# Side-chain swaps in a minibinder against bacterial inorganic diphosphatase

Target, a bacterial inorganic diphosphatase: MKPDLTSFLGQTVRVIVDRPLGSVHPRHADLVYPVNYGEVPGTVSGDGQPIDAYLLGWDVPMSGAEGVATAVIVRLDDREDKLAVVPPGSHWPDEEIMKAVWFQERYFRVRLLR

Starting binder, 74 residues: QRPLSPDQERQIAELIERFREYGEELERNGVDLSWAEEELAMSDEELREEYRRDPEIGRLLVARMRVLIEALRQ

Predicted complex (target, then binder):
Amino acid sequence: MKPDLTSFLGQTVRVIVDRPLGSVHPRHADLVYPVNYGEVPGTVSGDGQPIDAYLLGWDVPMSGAEGVATAVIVRLDDREDKLAVVPPGSHWPDEEIMKAVWFQERYFRVRLLR
Amino acid sequence: QRPLSPDQERQIAELIERFREYGEELERNGVDLSWAEEELAMSDEELREEYRRDPEIGRLLVARMRVLIEALRQ
Repeated sequence: MKPDLTSFLGQTVRVIVDRPLGSVHPRHADLVYPVNYGEVPGTVSGDGQPIDAYLLGWDVPMSGAEGVATAVIVRLDDREDKLAVVPPGSHWPDEEIMKAVWFQERYFRVRLLR
Repeated sequence: QRPLSPDQERQIAELIERFREYGEELERNGVDLSWAEEELAMSDEELREEYRRDPEIGRLLVARMRVLIEALRQ
């Protein structure tokens, strides 16, 4: 039922940022985004919205960036998986990806696909 | 905002059902839900409109409640 995001692995993708680094959700003050978070334009996931993506490795608030989809964040107990997108040529081991996204992913059962 | 498919509308209805079910159980047991107070105050129609606009937040709220429910039931 879920879209297979593994076709993005290793590909350059553009991410438009909806939640810039440092932003706070307008209704949930404890939901602070320590990384840039957004969506891949021109895609459609199972909820009718574009595929969501974390931009990891940009240390300032961004409006968007192009990067390499280095991992699929598979939510085993949810209908929507996410992408981890990093600067080309950067090195991101699984544990660093998981640390960076744990602020939000801690509520789900998650596995990374590389 | 585009119309959702029947499956997407079903997903939202399920999220609202879980949100109300979990919220009532957590409140009954004295668990602090101040982090979701605005959504708890919404009517079902308001919540449906919000989850149509931002389904990811709906999934996140339900997942967070589920973790608390599982902890309570242990």

The site on the target included a loop carrying H25, R27, H28, D30 and L31, an aromatic patch at Y107 and F108, and a charged region around D47, R75, D78 and K82. All structures and outcomes here were computed, with each design judged at its predicted interface; nothing was measured.

Below, residues belong to the binder unless marked as the target's.

## Step 1: Q8G + P55N

Q8 in helix 1 hydrogen-bonded to the backbone of target G46, while P55 in helix 4 rested against target D47 and Q49. The pair was predicted to be harmless but no improvement, so the starting design stayed. G8 made little contact, and a hydrogen bond from N55 to target D47 may have compensated.

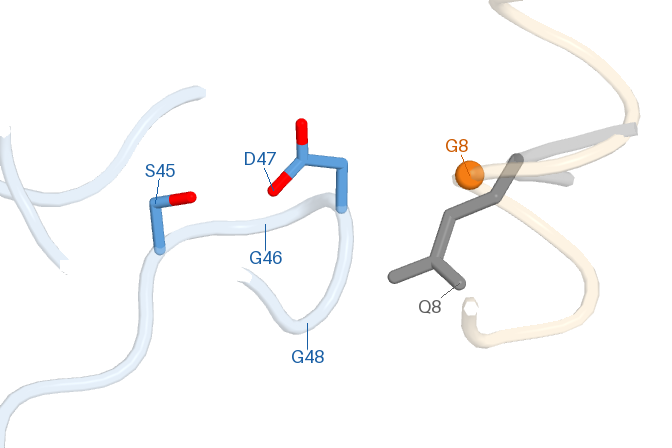
Q8G near target S45 to G48, with the old side chain gray, the new one orange and target residues blue. The close-ups each come from a single predicted structure, whose polar contacts are dashed; only those that persist from model to model count as bonds in the text.

## Step 2: E38D + D54V

E38 in helix 2 lay against target R27, and loop residue D54 formed a salt bridge with target R19. These swaps were predicted to destabilize the complex severely. No reliable binding pose emerged, so contacts could not explain the loss.

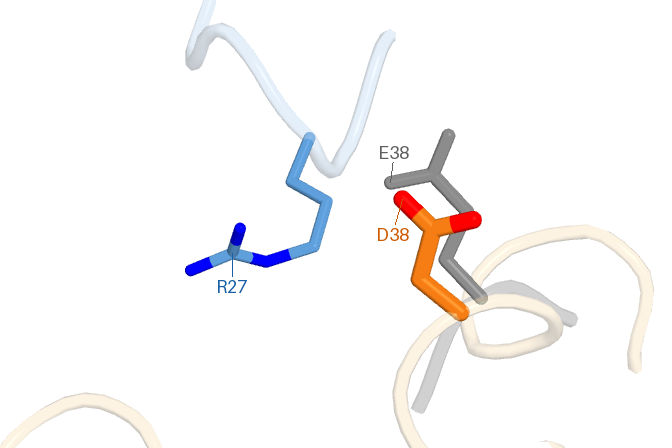
E38D beside target R27.

## Step 3: Q8M + R64K

Q8 touched target G46 and D47; R64 in helix 4 paired with target D30 and leaned on target Y107. The combination was predicted to be harmful. K64 kept both contacts, whereas M8 lost the hydrogen bond. Step 1 had tolerated that loss, so lysine may have been an imperfect substitute for arginine.

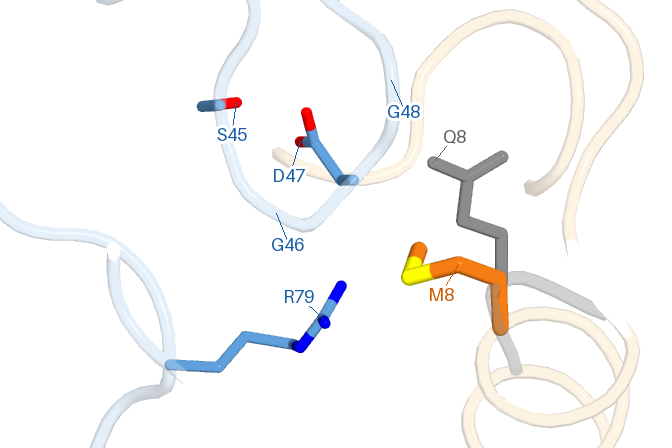
Q8M with target G46, D47 and R79.

## Step 4: S43T + V67N

Loop residue S43 had no consistent partner, and V67 in helix 4 touched target Y107. Predicted stability was about unchanged, and neither swap was kept. N67 hydrogen-bonded to the backbone of target Y107, perhaps offsetting the lost packing and the loss of Q8's hydrogen bond.

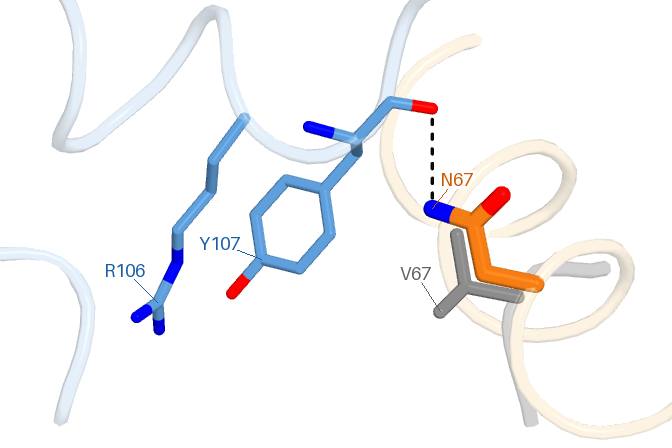
V67N beside target R106 and Y107.

## Step 5: Q8N + R59T

Q8 contacted target G46 and D47, while R59 in helix 4 made salt bridges to target D47 and D78. Together the swaps were predicted to destabilize the complex. N8 bonded to the backbone of target D47, but T59 reached only target F108. Removing a positive charge from among acidic residues was the likely cost.

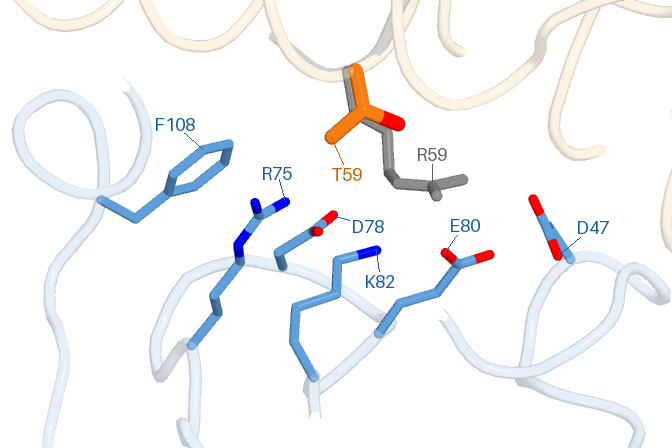
R59T among target D47, D78, E80 and F108.

## Step 6: I16V + E38P

I16 in helix 1 made no lasting target contact, and E38 lay against target R27. This pair was predicted to be helpful and gave the best design so far. P38 still touched target R27 and V16 had no partner, so contacts did not explain the gain. Proline may have stiffened the beginning of helix 2.

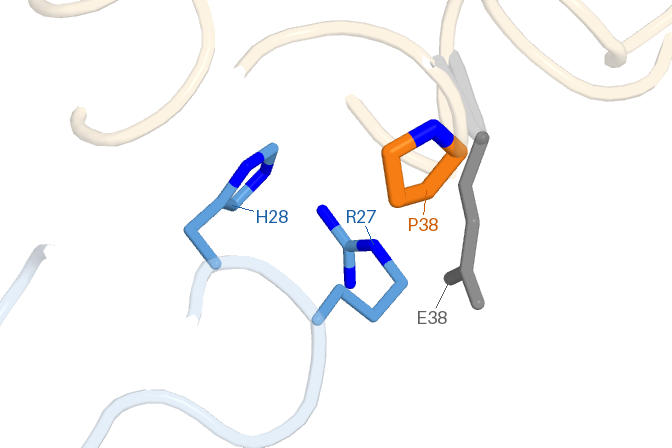
E38P beside target R27 and H28.

## Step 7: D7E + P55F + L60I

D7 in helix 1 grazed target R79, P55 met target D47 and Q49, and L60 in helix 4 sat among target L31, Q104, Y107 and F108. Against the step 6 design, the trio was predicted to be harmful. E7 gained a salt bridge to target R79, but F55 lost target Q49 and I60 lost target L31. The reduced packing possibly outweighed the new bridge.

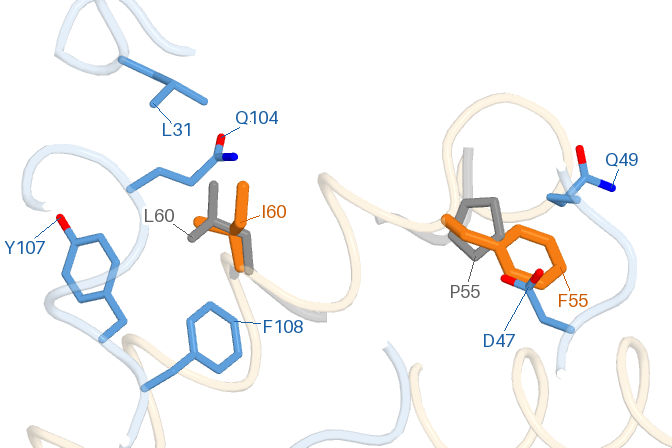
L60I and P55F with target L31, D47, Q49, Y107 and F108.

## Step 8: P38E + P55R

P38 touched target R27, and P55 rested on target D47 and Q49. Replacing both prolines was predicted to destabilize the complex. E38 and R55 kept those contacts, and R55 even added a salt bridge to target D47. The cost may instead have come from lost backbone rigidity.

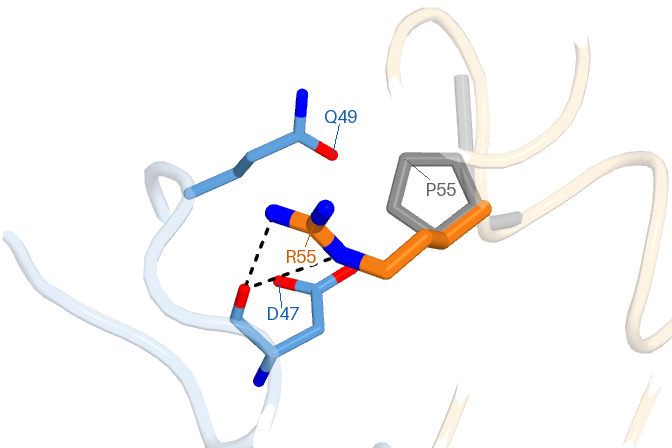
P55R beside target D47 and Q49.

## Step 9: D7L + E39M

D7 only brushed target R79, whereas E39 in helix 2 formed a salt bridge with target R27 and a hydrogen bond with target H28. The change was predicted to be very harmful. L7 had no partner and M39 merely leaned on target H28, suggesting that glutamate's polar interactions mattered.

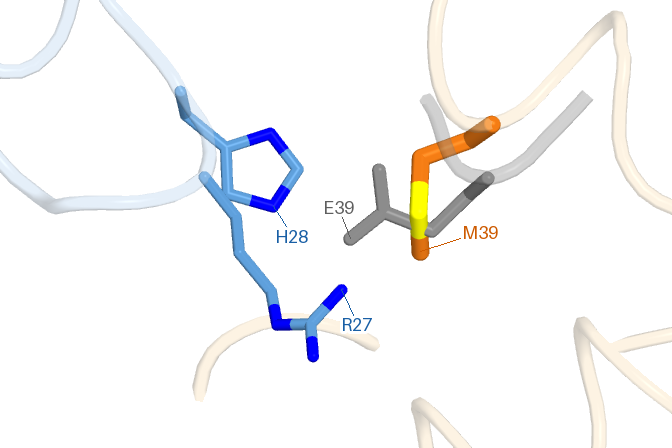
E39M beside target R27 and H28.

## Step 10: I57M + L60I + A71E

Along helix 4, I57 touched target H25 and H28, L60 met target L31, Q104 and the aromatic patch, and A71 had no partner. The swaps were predicted to stabilize the complex, and all three joined the best design so far. M57 reached target L31 just as I60 gave it up, while E71 made no steady contact. Methionine's longer reach may have complemented isoleucine, though no swap was tested alone.

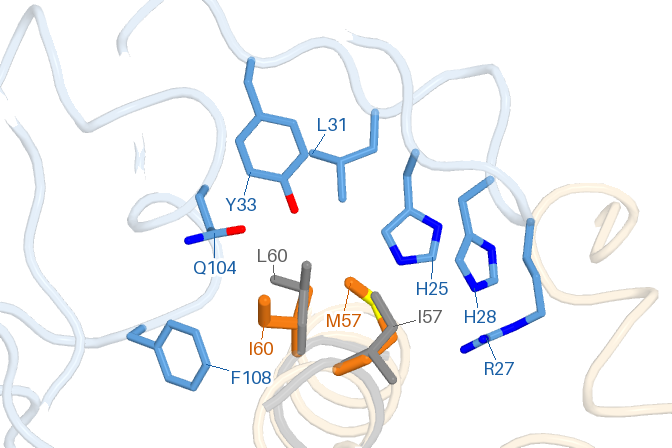
I57M and L60I with target H25, H28, L31, Q104 and F108.

## Step 11: E39W + I60Y

E39 held target R27 and H28, and I60 touched target Q104, Y107 and F108. Compared with the step 10 design, a large destabilization was predicted. W39 traded polar bonds for packing, Y60 shifted to target H28, L31 and Y107, and both Q8 and W35 lost hydrogen bonds. The bulky rings probably displaced the binder.

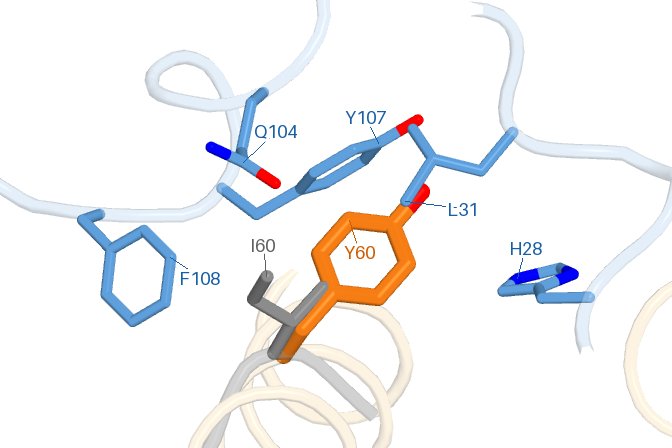
I60Y among target H28, L31, Q104, Y107 and F108.

## Step 12: R53Q + E56Q + A63L

R53 in helix 3 sat near the similarly charged target R27. In helix 4, E56 bridged to target R75 and K82, and A63 fitted against the aromatic patch. This set was predicted to be severely harmful. The binder could not be placed reliably, so lost salt bridges or crowding by leucine remained guesses.

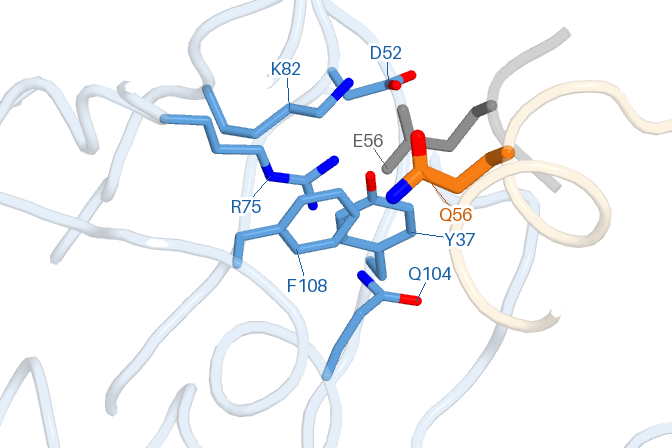
E56Q with target D52, R75 and K82.

## Step 13: Q11E + R59N + R64W

Q11 in helix 1 touched target R79, R59 paired with target D47 and D78, and R64 with target D30. The swaps were predicted to destabilize the complex greatly. No trustworthy pose was found; removing both arginines from their acidic partners was one plausible cause.

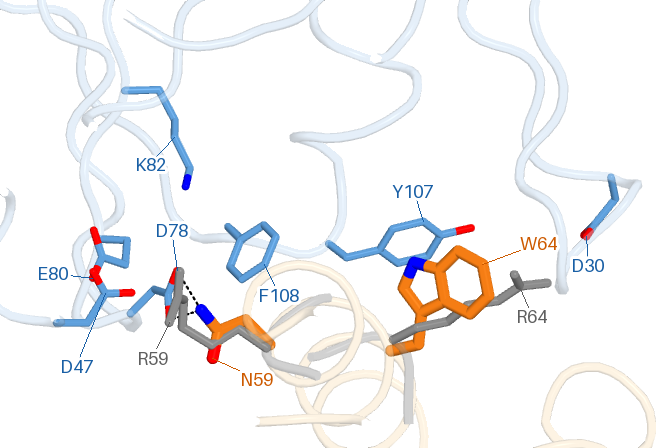
R59N and R64W with target D30, D47, D78 and Y107.

## Step 14: P38W + R64I

P38 lay against target R27, while R64 engaged target D30 and Y107. Considerable harm was predicted. Both new residues kept their packing partners, but I64 could not pair with target D30, and E39 lost its bridge to target R27. Those missing charge pairs probably contributed.

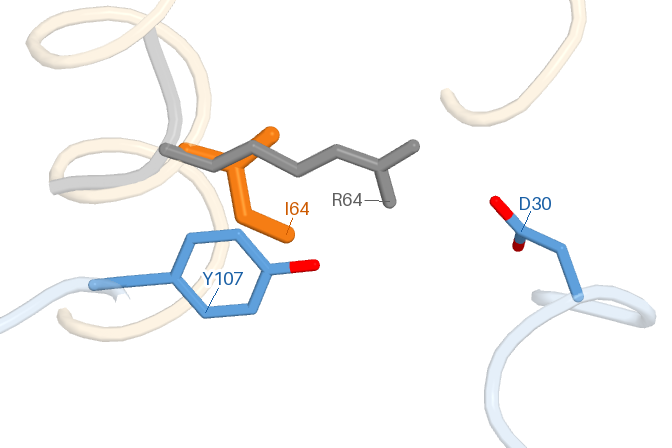
R64I beside target D30 and Y107.

## Step 15: E39Q + M57L

E39 bonded to target R27 and H28, and M57 covered target H25, H28 and L31. The pair was predicted to be harmful. Q39 kept the hydrogen bond without the salt bridge, and L57 scarcely reached methionine's partners. Lost charge, shorter reach or both could have been responsible.

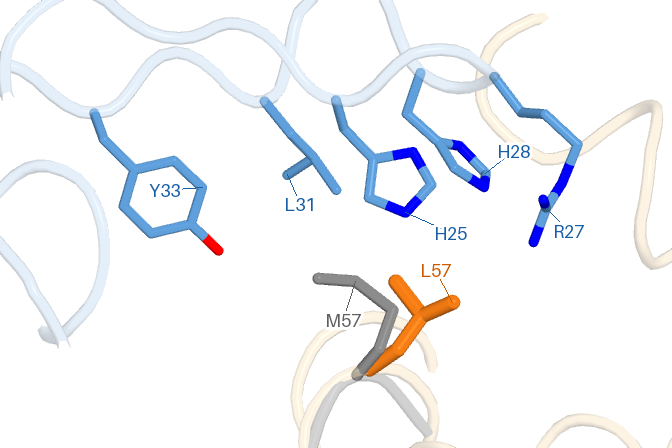
M57L near target H25, H28 and L31.

## Step 16: L4D + D7A + R64P

Loop residue L4 grazed target D47, D7 by now paired with target R79, and R64 with target D30. The trio was predicted to be strongly destabilizing. D4 and A7 had no partners, and P64 retained only target Y107. Besides the lost bridges, proline probably distorted helix 4, where M57 and I60 also lost contacts.

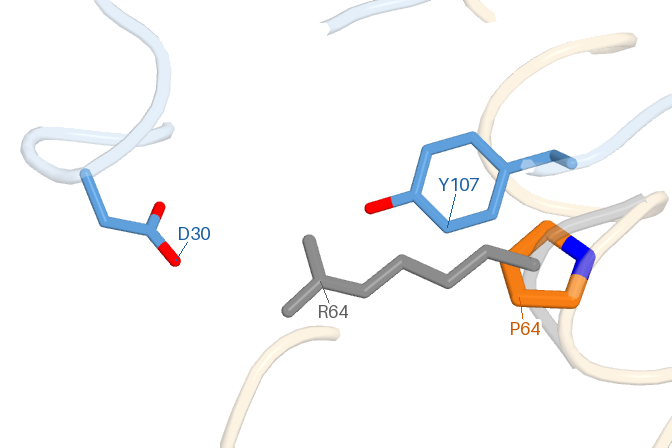
R64P beside target D30 and Y107.

## Step 17: Q8F + R53F

Q8 hydrogen-bonded to target G46, and R53 lay close to target R27. These swaps were predicted to destabilize the complex. F53 removed a likely repulsion but found no partner, while F8 only rested on target D47. P55 lost its packing on target D47 and Q49, perhaps because of the bulk of F8.

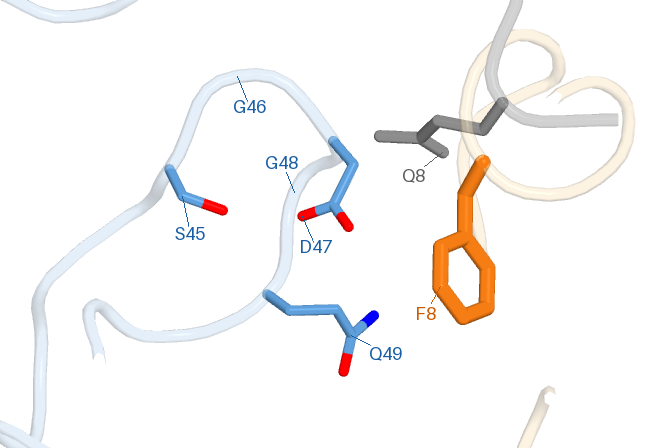
Q8F near target S45 to Q49.

## Step 18: W35F + V67N + I69V

Loop residue W35 bonded through its backbone to target H28; in helix 4, V67 touched target Y107 and I69 had no partner. The set was predicted to be harmless, without a gain, and was not kept. F35 preserved the backbone bond, which apparently did not require tryptophan, and N67 again bonded to the backbone of target Y107.

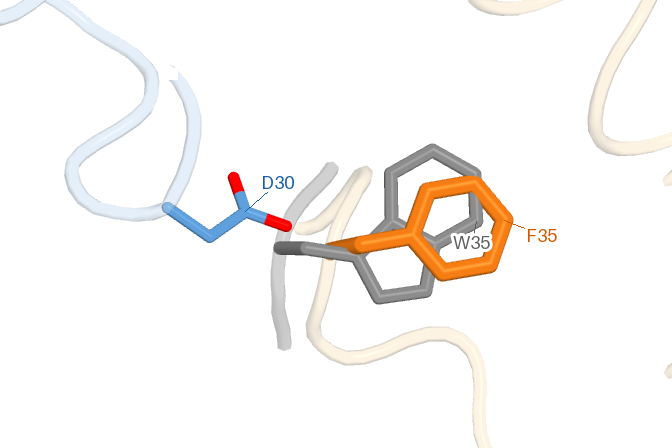
W35F near target D30.

## Step 19: W35F + M57I + E71K

W35 bonded to target H28, M57 touched target H25, H28 and L31, and E71 had no steady contact. The combination was predicted to be very harmful. F35 kept its bond, as in step 18, while I57 lost target L31. With I60 also out of reach, that residue may have been left uncovered, although the charge reversal at position 71 could have contributed.

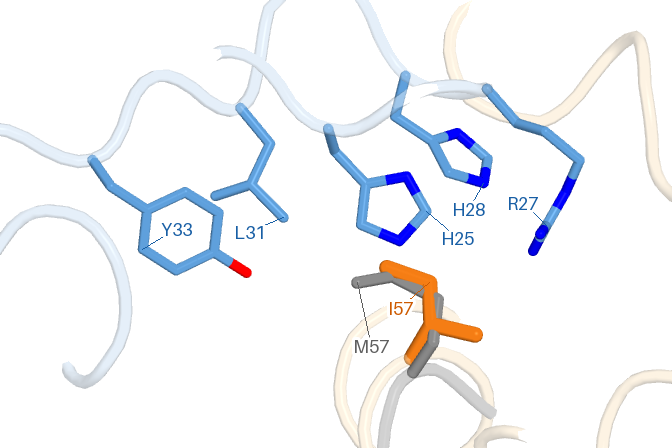
M57I near target H25, H28 and L31.

## What this target wants from a binder

The overall best came from step 10 and carried I16V + E38P + I57M + L60I + A71E. It was predicted to form a much more stable complex than the starting design, with a confidently modelled interface.

Final binder: QRPLSPDQERQIAELVERFREYGEELERNGVDLSWAEPELAMSDEELREEYRRDPEMGRILVARMRVLIEELRQ

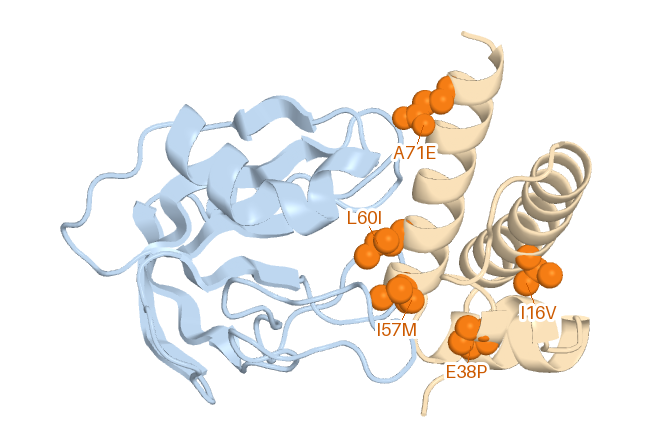
The final complex, with the target pale blue, the binder pale orange and side chains that differ from the start as orange spheres.

The predictions favored matched charges: E39 against target R27 and H28, E56 against target R75 and K82, R59 against target D47 and D78, and R64 against target D30. Every variant that changed one of these fared worse, though always alongside other swaps.

For packing, they favored a long, flexible M57 reaching target L31, with aliphatic I60 and small A63 against target Y107 and F108. Proline appeared to suit positions 38 and 55, while positions 35 and 67 tolerated phenylalanine and asparagine, respectively. The predictions argued against neutralizing the charged anchors, shortening residue 57, placing large rings at 8, 39 or 60, or putting proline in the middle of helix 4.